The target is a mycothiol-dependent maleylpyruvate isomerase metal-binding domain-containing protein from Intrasporangiaceae, possibly represented here by a single domain. Its site consists mostly of loops, bordered by helices and a strand, and mixes aromatic side chains with charged ones. The binder is a 113-residue nanobody.

Target sequence: MTTVTTPGALTDPRPITDLLTPVAAECRRVLEAAADHDWSPRAGDLDWSCSHTAGHVADVLFSYAVQVVARPVDSYLPMEVTVEPSATPDGLVRSVVTCTELLRLACGAAPVGVRAWHPAGMADAEGFAAMGVVEVLVHTHDITSGLGLDWAPPPDLSAPVVTRLFPDAPAGDPAQVLLWCCGRAALPDRPRLETWRWDPTVRR

Starting nanobody sequence: QVQLVESGGGLVQPGRSLRLSCAASGYTVGSLPSAWYRQAPGKQRELVASIRRTGEINYADSVKGRFTISRDNGKNTVYLQMNSLKPEDTAVYYCNVDWYFYWGQGTQVTVSS

Here is the predicted structure of the unmutated complex.
């Protein structure tokens, strides 16, 4: 038997990767409840329908999972997913939830020190997970707006990704700050952004 | 990182053609989705055409049959061929990459007699 001053403290915590589960659950809860709505209206201020927006989220989450596994240094792999044009809202929600879980599994299995290419810079597994959380939360906001539903991202799911991706974010309610950082809303003392950026690179 | 420079805009008469170019750097053109948007004075920016990484293309109804989006991986450039131009096509045209994230500076297209 051997004891050290701090035994067993060699795990690599992945708190944002762990958020992908409750993020998927919240997306499912809200959007499944709206499965009988017409999803042809525009999602928020996007040029896309709610249906198209959901398909985009599934594709992006799949692509992030692929990046974490393949670790390319200069591009995405030459593959993507598209949903069938006839996909129902239930099928779209299931696809988003499934691709969120794929990203969680990929990020959870990634070795320490993994880096992979993203157009915003070389990111680690937590960076891809954080971008995935933003994609789900912010586009769920876009979709619910297009469907006429009253929903905002949960603050406890928003705060960690604001911290991880938006180093210059102002203080405030995390959900409102997230929407501001992504160009969806004004804050009381700041106008709505017309363009926005995130930073998934590893800092310090 | 990703940089986009549009060119090819100008003043043309109705019925004529223009070809817009979007020269890209910091990535390989076929590895991200590309699109052209336009914004006329006093109007919202609207999607004109898009091309996915896999090559799937979509057009706005107002330009179908007249405009063609394409890409040339050898020149790392995305194009918009605009035929049969109409006064209502007058706008600033923007190259976009990765859905909403990267934008060029815009190039003016004016269609008037």
């Amino acid at each position: 038997m051997t004891t050290v001053t701090t035994p067993g403290a060699l795990t690599d915590p992945r708190p944002i990767t762990d958020l992908l589960t409750p993020v998927a659950a919240e997306c499912r809860r809200v959007l499944e409840a709206a499965a009988d709505h017409d999803w042809s209206p525009r999602a928020g201020d996007l040029d896309w329908s709610c249906s198209h927006t959901a398909g985009h989220v599934a594709d992006v989450l799949f692509s992030y999972a692929v990046q974490v596994v393949a670790r390319p240094v200069d591009s995405y792999l030459p593959m993507e997913v598209t949903v069938e044009p006839s996909a129902t809202p239930d099928g779209l929600v299931r696809s988003v939830v499934t691709c969120t879980e794929l990203l969680r599994l990929a990020c959870g299995a990634a070795p320490v020190g993994v880096r992979a290419w993203h157009p915003a810079g070389m990111a680690d597994a937590e960076g891809f997970a954080a971008m995935g959380v933003v994609e789900v939360l912010v586009h769920t906001h876009d979709i619910t707006s297009g469907l006429g539903l009253d929903w905002a991202p949960p603050p406890d799911l928003s705060a960690p990704v604001v911290t991880r991706l938006f180093p210059d974010a102002p203080a405030g309610d995390p959900a409102q700050v997230l929407l501001w950082c992504c160009g969806r809303a004004a804050l009381p003392d700041r106008p709505r952004l017309e363009t926005w950026r995130w930073d998934p690179t590893v800092r310090r | 990182q990703v940089q986009l420079v549009e060119s090819g805009g100008g003043l043309v008469q109705p019925g004529r053609s223009l070809r817009l170019s979007c020269a890209a750097s910091g990535y390989t053109v076929g590895s991200l989705p590309s699109a052209w948007y336009r914004q006329a004075p006093g109007k919202q920016r609207e999607l004109v055409a898009s091309i996915r990484r896999t090559g799937e293309i979509n057009y706005a109804d107002s330009v179908k049959g007249r405009f063609t989006i394409s890409r040339d991986n050898g020149k790392n450039t995305v194009y918009l061929q605009m035929n049969s131009l109409k006064p209502e096509d007058t706008a600033v045209y923007y190259c976009n990459v990765d859905w909403y994230f990267y934008w060029g500076q815009g190039t003016q297209v004016t269609v008037s007699s």

All structures and binding effects described here come from computation, not experiment. Residues are numbered sequentially along each chain, without an antibody numbering scheme, and every substitution is in the binder.

In the starting design, the binder's CDR1 lies against target S75, Y76, W117 and P119. CDR2 makes polar contacts with target D59, S63 and the M79–V81 stretch, while the aromatic CDR3 meets target W48, H56, P119, W196 and W198. This design is the current lead at the outset.

Trial 1 makes the CDR3 substitution Y100→E, and computed binding goes up. The tyrosine rests against target W48, whereas the glutamate forms a salt bridge with target R184 and both touches and hydrogen-bonds to target W196. Pairing a carboxylate with these two donors probably outweighs the lost aromatic contact. The variant becomes the current lead.

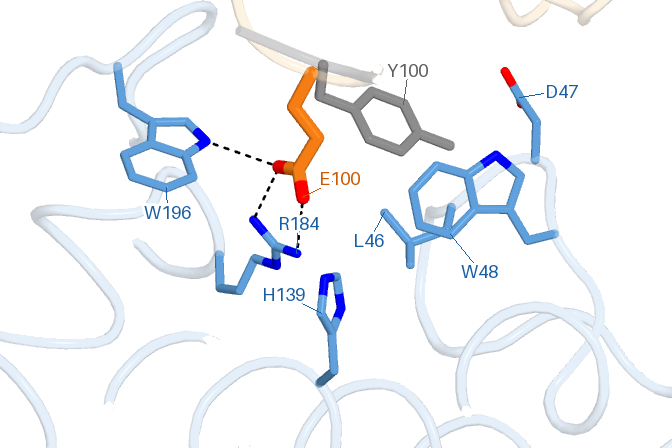
Y100→E is shown near target W48, R184 and W196, with the old side chain in gray, the new one in orange and target residues in blue. These views use one predicted model apiece and draw its polar contacts as dashes; only those that persist from model to model count as bonds in the text.

In trial 2, W99→Y in CDR3 leaves computed binding essentially unchanged. Both rings lie against target W48 and H56, suggesting that the smaller aromatic covers the surface that matters. The substitution is not carried forward from this trial.

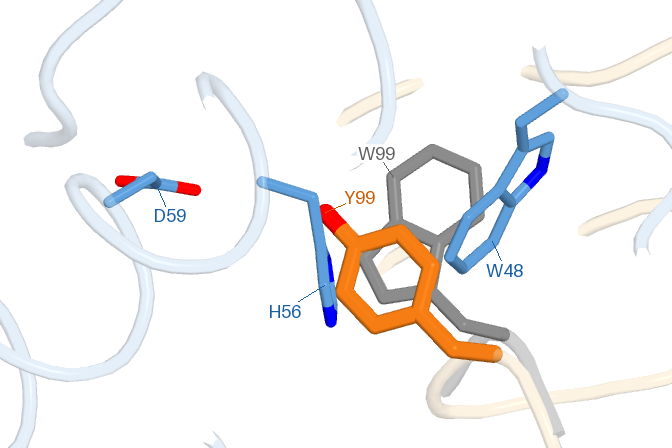
W99→Y is shown with target W48, H56 and D59.

Trial 3 combines L32→F, R53→K, W99→N and F101→V, a set computed to be strongly unfavorable. No reliable binding arrangement emerges, so new contacts cannot be assigned. In the current lead, these positions meet target Y76, W117 and P119 through CDR1, S63 and E80 through CDR2, and W48, H56, W196 and W198 through CDR3. Disturbing all three loops together may remove too much support.

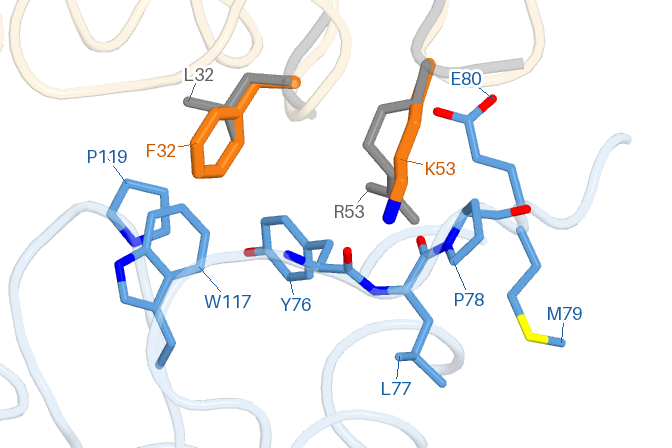
R53→K and L32→F are overlaid on the earlier design's pose, near target Y76, E80, W117 and P119.

With L32→I, R52→K, R53→K and D98→G in trial 4, computed binding goes down sharply. Binder I32 keeps the leucine's partners, and position 98 has little contact to lose. Binder K52 still touches target E80, but lacks the arginine's salt bridges to D59 and E80 and its hydrogen bond to the V81 backbone. Binder K53 retains backbone hydrogen bonds while losing the bond to target S63 and the E80 salt bridge. Lysine may preserve charge without reproducing arginine's broad array of donors, although no substitution is isolated here.

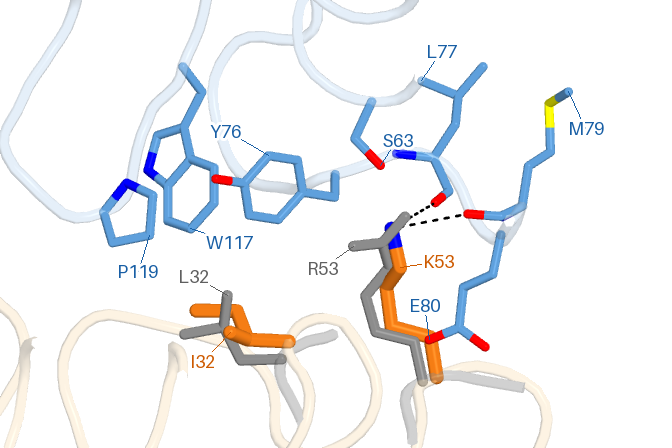
R53→K and L32→I are shown among target S63, Y76, E80, W117 and P119.

Trial 5 pairs the reversion E100→Y with F101→V, and the result is computed to be highly unfavorable. The tyrosine contacts target L46, D47 and W48, giving up the glutamate's bonds to R184 and W196. The valine makes no lasting contact, where phenylalanine lay against target W196 and W198. Trial 1 points to a cost for the reversion, and losing the neighboring ring probably adds to it.

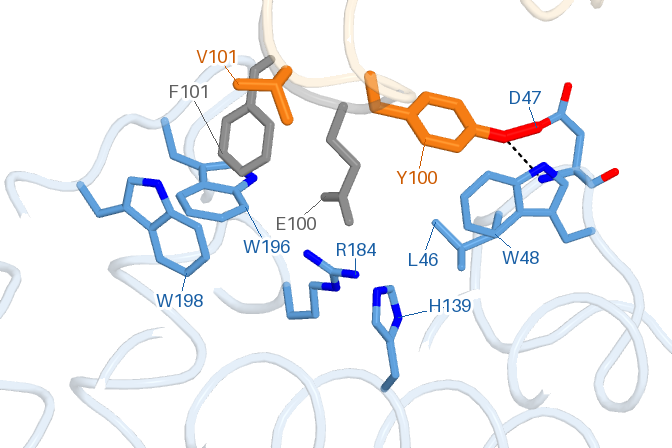
E100→Y and F101→V are shown with target D47, W48, R184, W196 and W198.

For L32→I and R53→L in trial 6, computed binding goes down. The isoleucine again reaches target Y76, W117 and P119. Binder L53 sits against target P78, M79 and E80, but its side chain cannot supply the arginine's hydrogen bonds or salt bridge. That polar loss is the likelier cause, though a poorer fit of isoleucine cannot be excluded.

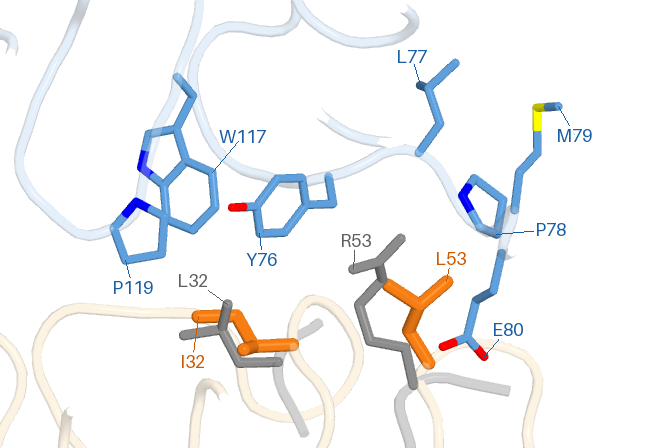
R53→L and L32→I are shown beside target Y76, P78, M79, E80 and W117.

Trial 7 tests R52→L alone in CDR2, and it is computed to be unfavorable. The arginine bridges target D59 and E80 and donates a hydrogen bond to the V81 backbone; leucine makes no persistent contact. Binder L32 also loses target W117, and binder T54 loses M79. This acidic patch appears to need a long, positively charged donor.

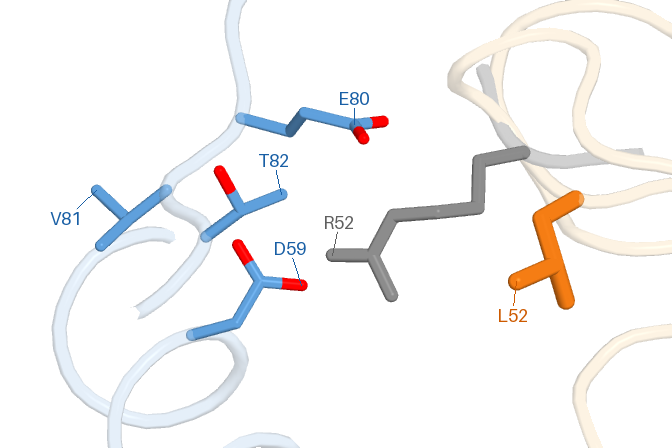
R52→L is shown with target D59, E80, V81 and T82.

In trial 8, the single CDR1 substitution L32→F makes computed binding go down. Leucine touches target Y76, W117 and P119 together, whereas phenylalanine keeps only the latter two. Binder Y102 also loses target P119, and new framework contacts with target R42 do not make up the difference. The larger, rigid ring probably fits this hydrophobic space less well.

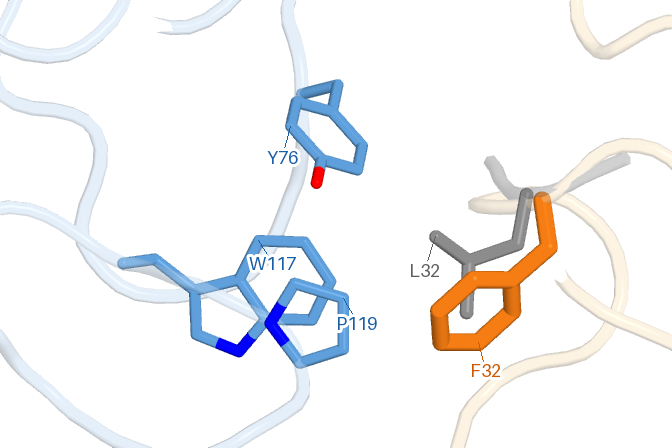
L32→F is shown with target Y76, W117 and P119.

Trial 9 introduces R52→Y, R53→P, D98→E and F101→D, and computed binding goes down steeply. The variant cannot be placed on the target with confidence. It lacks both arginines that engage the region around target E80, and it has a carboxylate in place of the ring facing target W196 and W198. Either loss could contribute, as could proline's constraint on the CDR2 backbone.

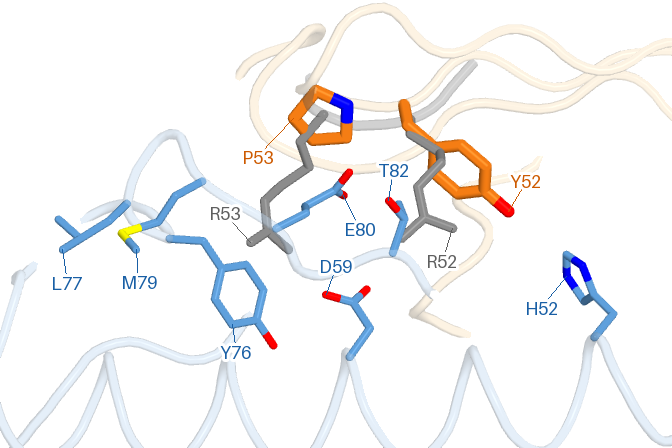
R53→P and R52→Y are superimposed on the earlier design's pose, near target D59, Y76, M79 and E80.

The combination R52→Q, R53→Q, D98→G and Y102→T in trial 10 is computed to be very unfavorable. Again, the modelled complex is too uncertain to interpret. Glutamine can donate hydrogen bonds but cannot form the salt bridges to target D59 and E80, and threonine removes the ring that lies on target P119. These are plausible costs, but their shares are unknown.

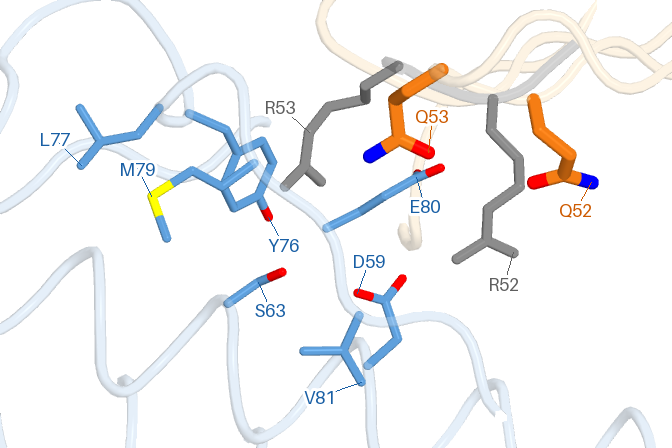
R53→Q and R52→Q are shown with target D59, S63, M79, E80 and V81.

Trial 11 brings together T28→K, E56→I, W99→Y and F101→H, and computed binding goes up. In CDR1, binder K28 forms a salt bridge with target D74, where threonine had no regular partner. Binder I56 gives up a marginal contact with target T82. Binder Y99 stays against target W48 and H56, and binder H101 preserves the ring contact with W196 and W198. The new salt bridge is a plausible source of the gain, but only W99→Y has been tested alone, with a neutral result. All four substitutions pass into the current lead.

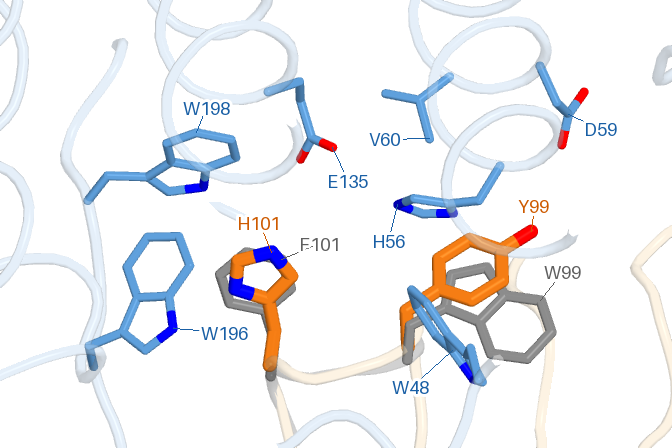
F101→H and W99→Y are shown with target W48, H56, W196 and W198.

In trial 12, G30→S and P33→R in CDR1 are together computed to be favorable. Neither position holds a steady contact with the target before or after, and the one addition is a hydrogen bond from binder framework residue Y37 to target D47. Direct contacts thus explain little, although replacing glycine and proline could alter the loop's preferred shape. Both substitutions are kept in the current lead.

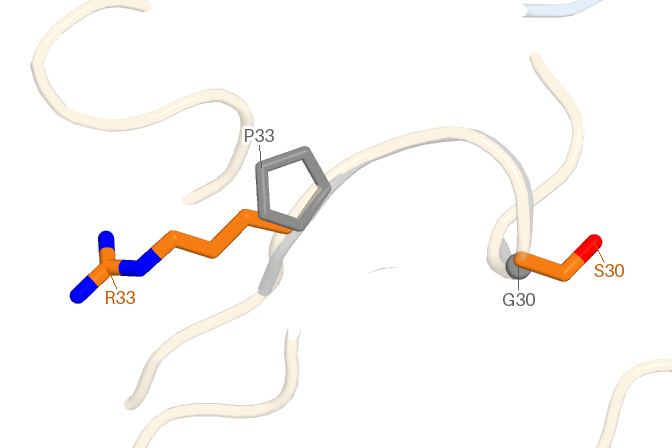
G30→S and P33→R are shown, with no target residue near enough to be drawn.

Trial 13 makes D98→I in CDR3, and computed binding goes down. Isoleucine lies more fully against target P119, which the aspartate only grazes. However, despite some new contacts elsewhere, binder Y37 loses its hydrogen bond to target D47, binder R52 loses its bond to the V81 backbone, and binder Y99 leaves target H56. The local gain may come at the price of shifting the wider interface.

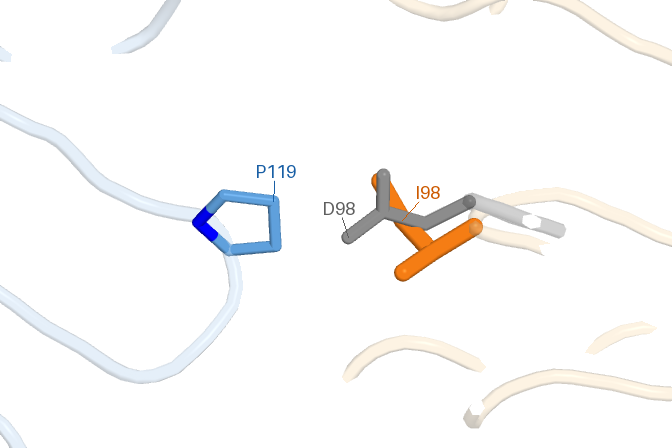
D98→I is shown beside target P119.

Y102→N, the CDR3 substitution in trial 14, is computed to be unfavorable. In the current lead, the tyrosine rests against target P119 and R197, while asparagine keeps hold of neither. A broad ring suits the faces of proline and arginine, and the short amide probably offers too little reach and surface.

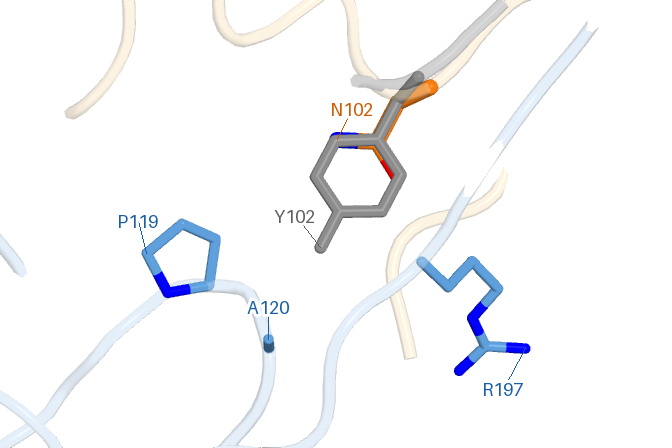
Y102→N is shown with target P119, A120 and R197.

When trial 15 combines L32→V with Y99→F, computed binding goes down. The shorter valine keeps target Y76 and W117 but no longer reaches P119, which binder D98 now touches more closely. Phenylalanine retains the tyrosine's contacts with target W48 and H56. Incomplete filling at position 32 is the more visible explanation, but the missing hydroxyl at 99 may also matter.

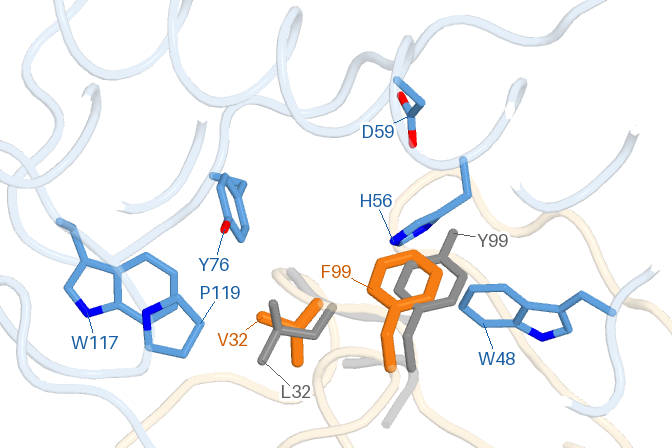
L32→V and Y99→F are shown with target W48, H56, Y76, W117 and P119.

Trial 16 applies K28→F, S31→G, R53→Y and D98→T, and computed binding goes down by a wide margin. No dependable model of the complex results. The substitutions remove the lysine paired with target D74, the serine beside S75 and the Y76 backbone, and the arginine bonded to S63 and the L77 and M79 backbones. Weakening these adjacent polar attachments together may account for the result.

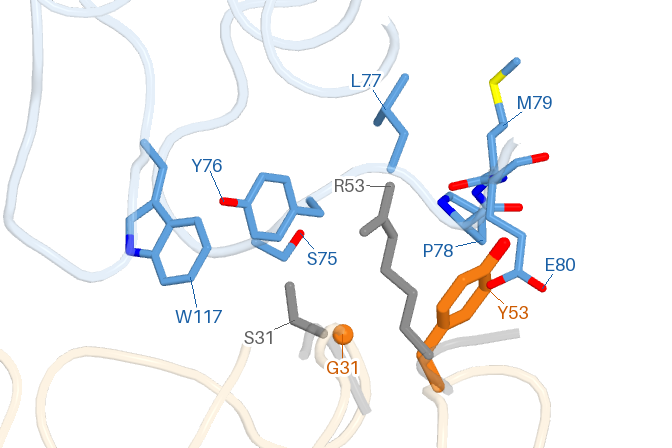
R53→Y and S31→G are shown near target S75, Y76, L77, M79 and E80.

The best design overall is the lead from trial 12, carrying T28→K, G30→S, P33→R, E56→I, W99→Y, Y100→E and F101→H. Its computed binding is far above that of the starting design, and its interface is predicted with confidence.

Final nanobody sequence: QVQLVESGGGLVQPGRSLRLSCAASGYKVSSLRSAWYRQAPGKQRELVASIRRTGIINYADSVKGRFTISRDNGKNTVYLQMNSLKPEDTAVYYCNVDYEHYWGQGTQVTVSS

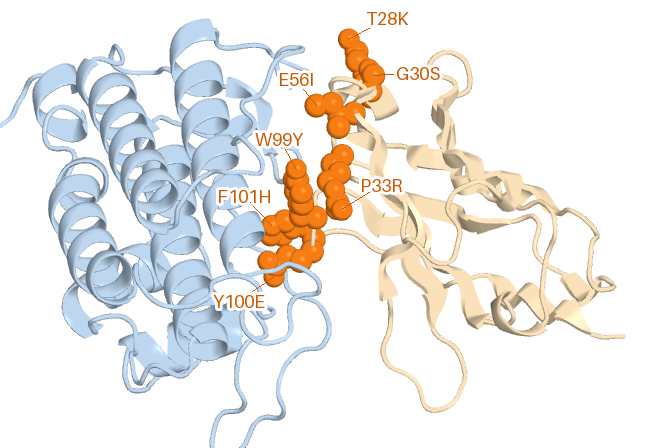
The whole final complex is shown with the target in pale blue, the binder in pale orange and side chains that differ from the start as orange spheres.

For this target, the predictions favor matched charges around a set of close nonpolar contacts. The clearest charge preferences are binder R52 against target D59 and E80, and binder E100 against target R184 and W196. Binder R53, reaching target S63 and the L77–M79 backbone, and binder K28, facing target D74, also appear useful, though neither is tested alone.

Among the nonpolar contacts, the predictions favor leucine at binder position 32, spanning target Y76, W117 and P119. They also favor rings in CDR3: tryptophan or tyrosine at 99 against target W48 and H56, phenylalanine or histidine at 101 against W196 and W198, and tyrosine at 102 against P119 and R197. Binder S30 and R33 are favored as a pair, without a clear contact explanation. The predictions argue against replacing the CDR2 arginines, even with a pair of lysines, enlarging or shortening L32, exchanging the CDR3 rings for small side chains, and placing isoleucine at 98.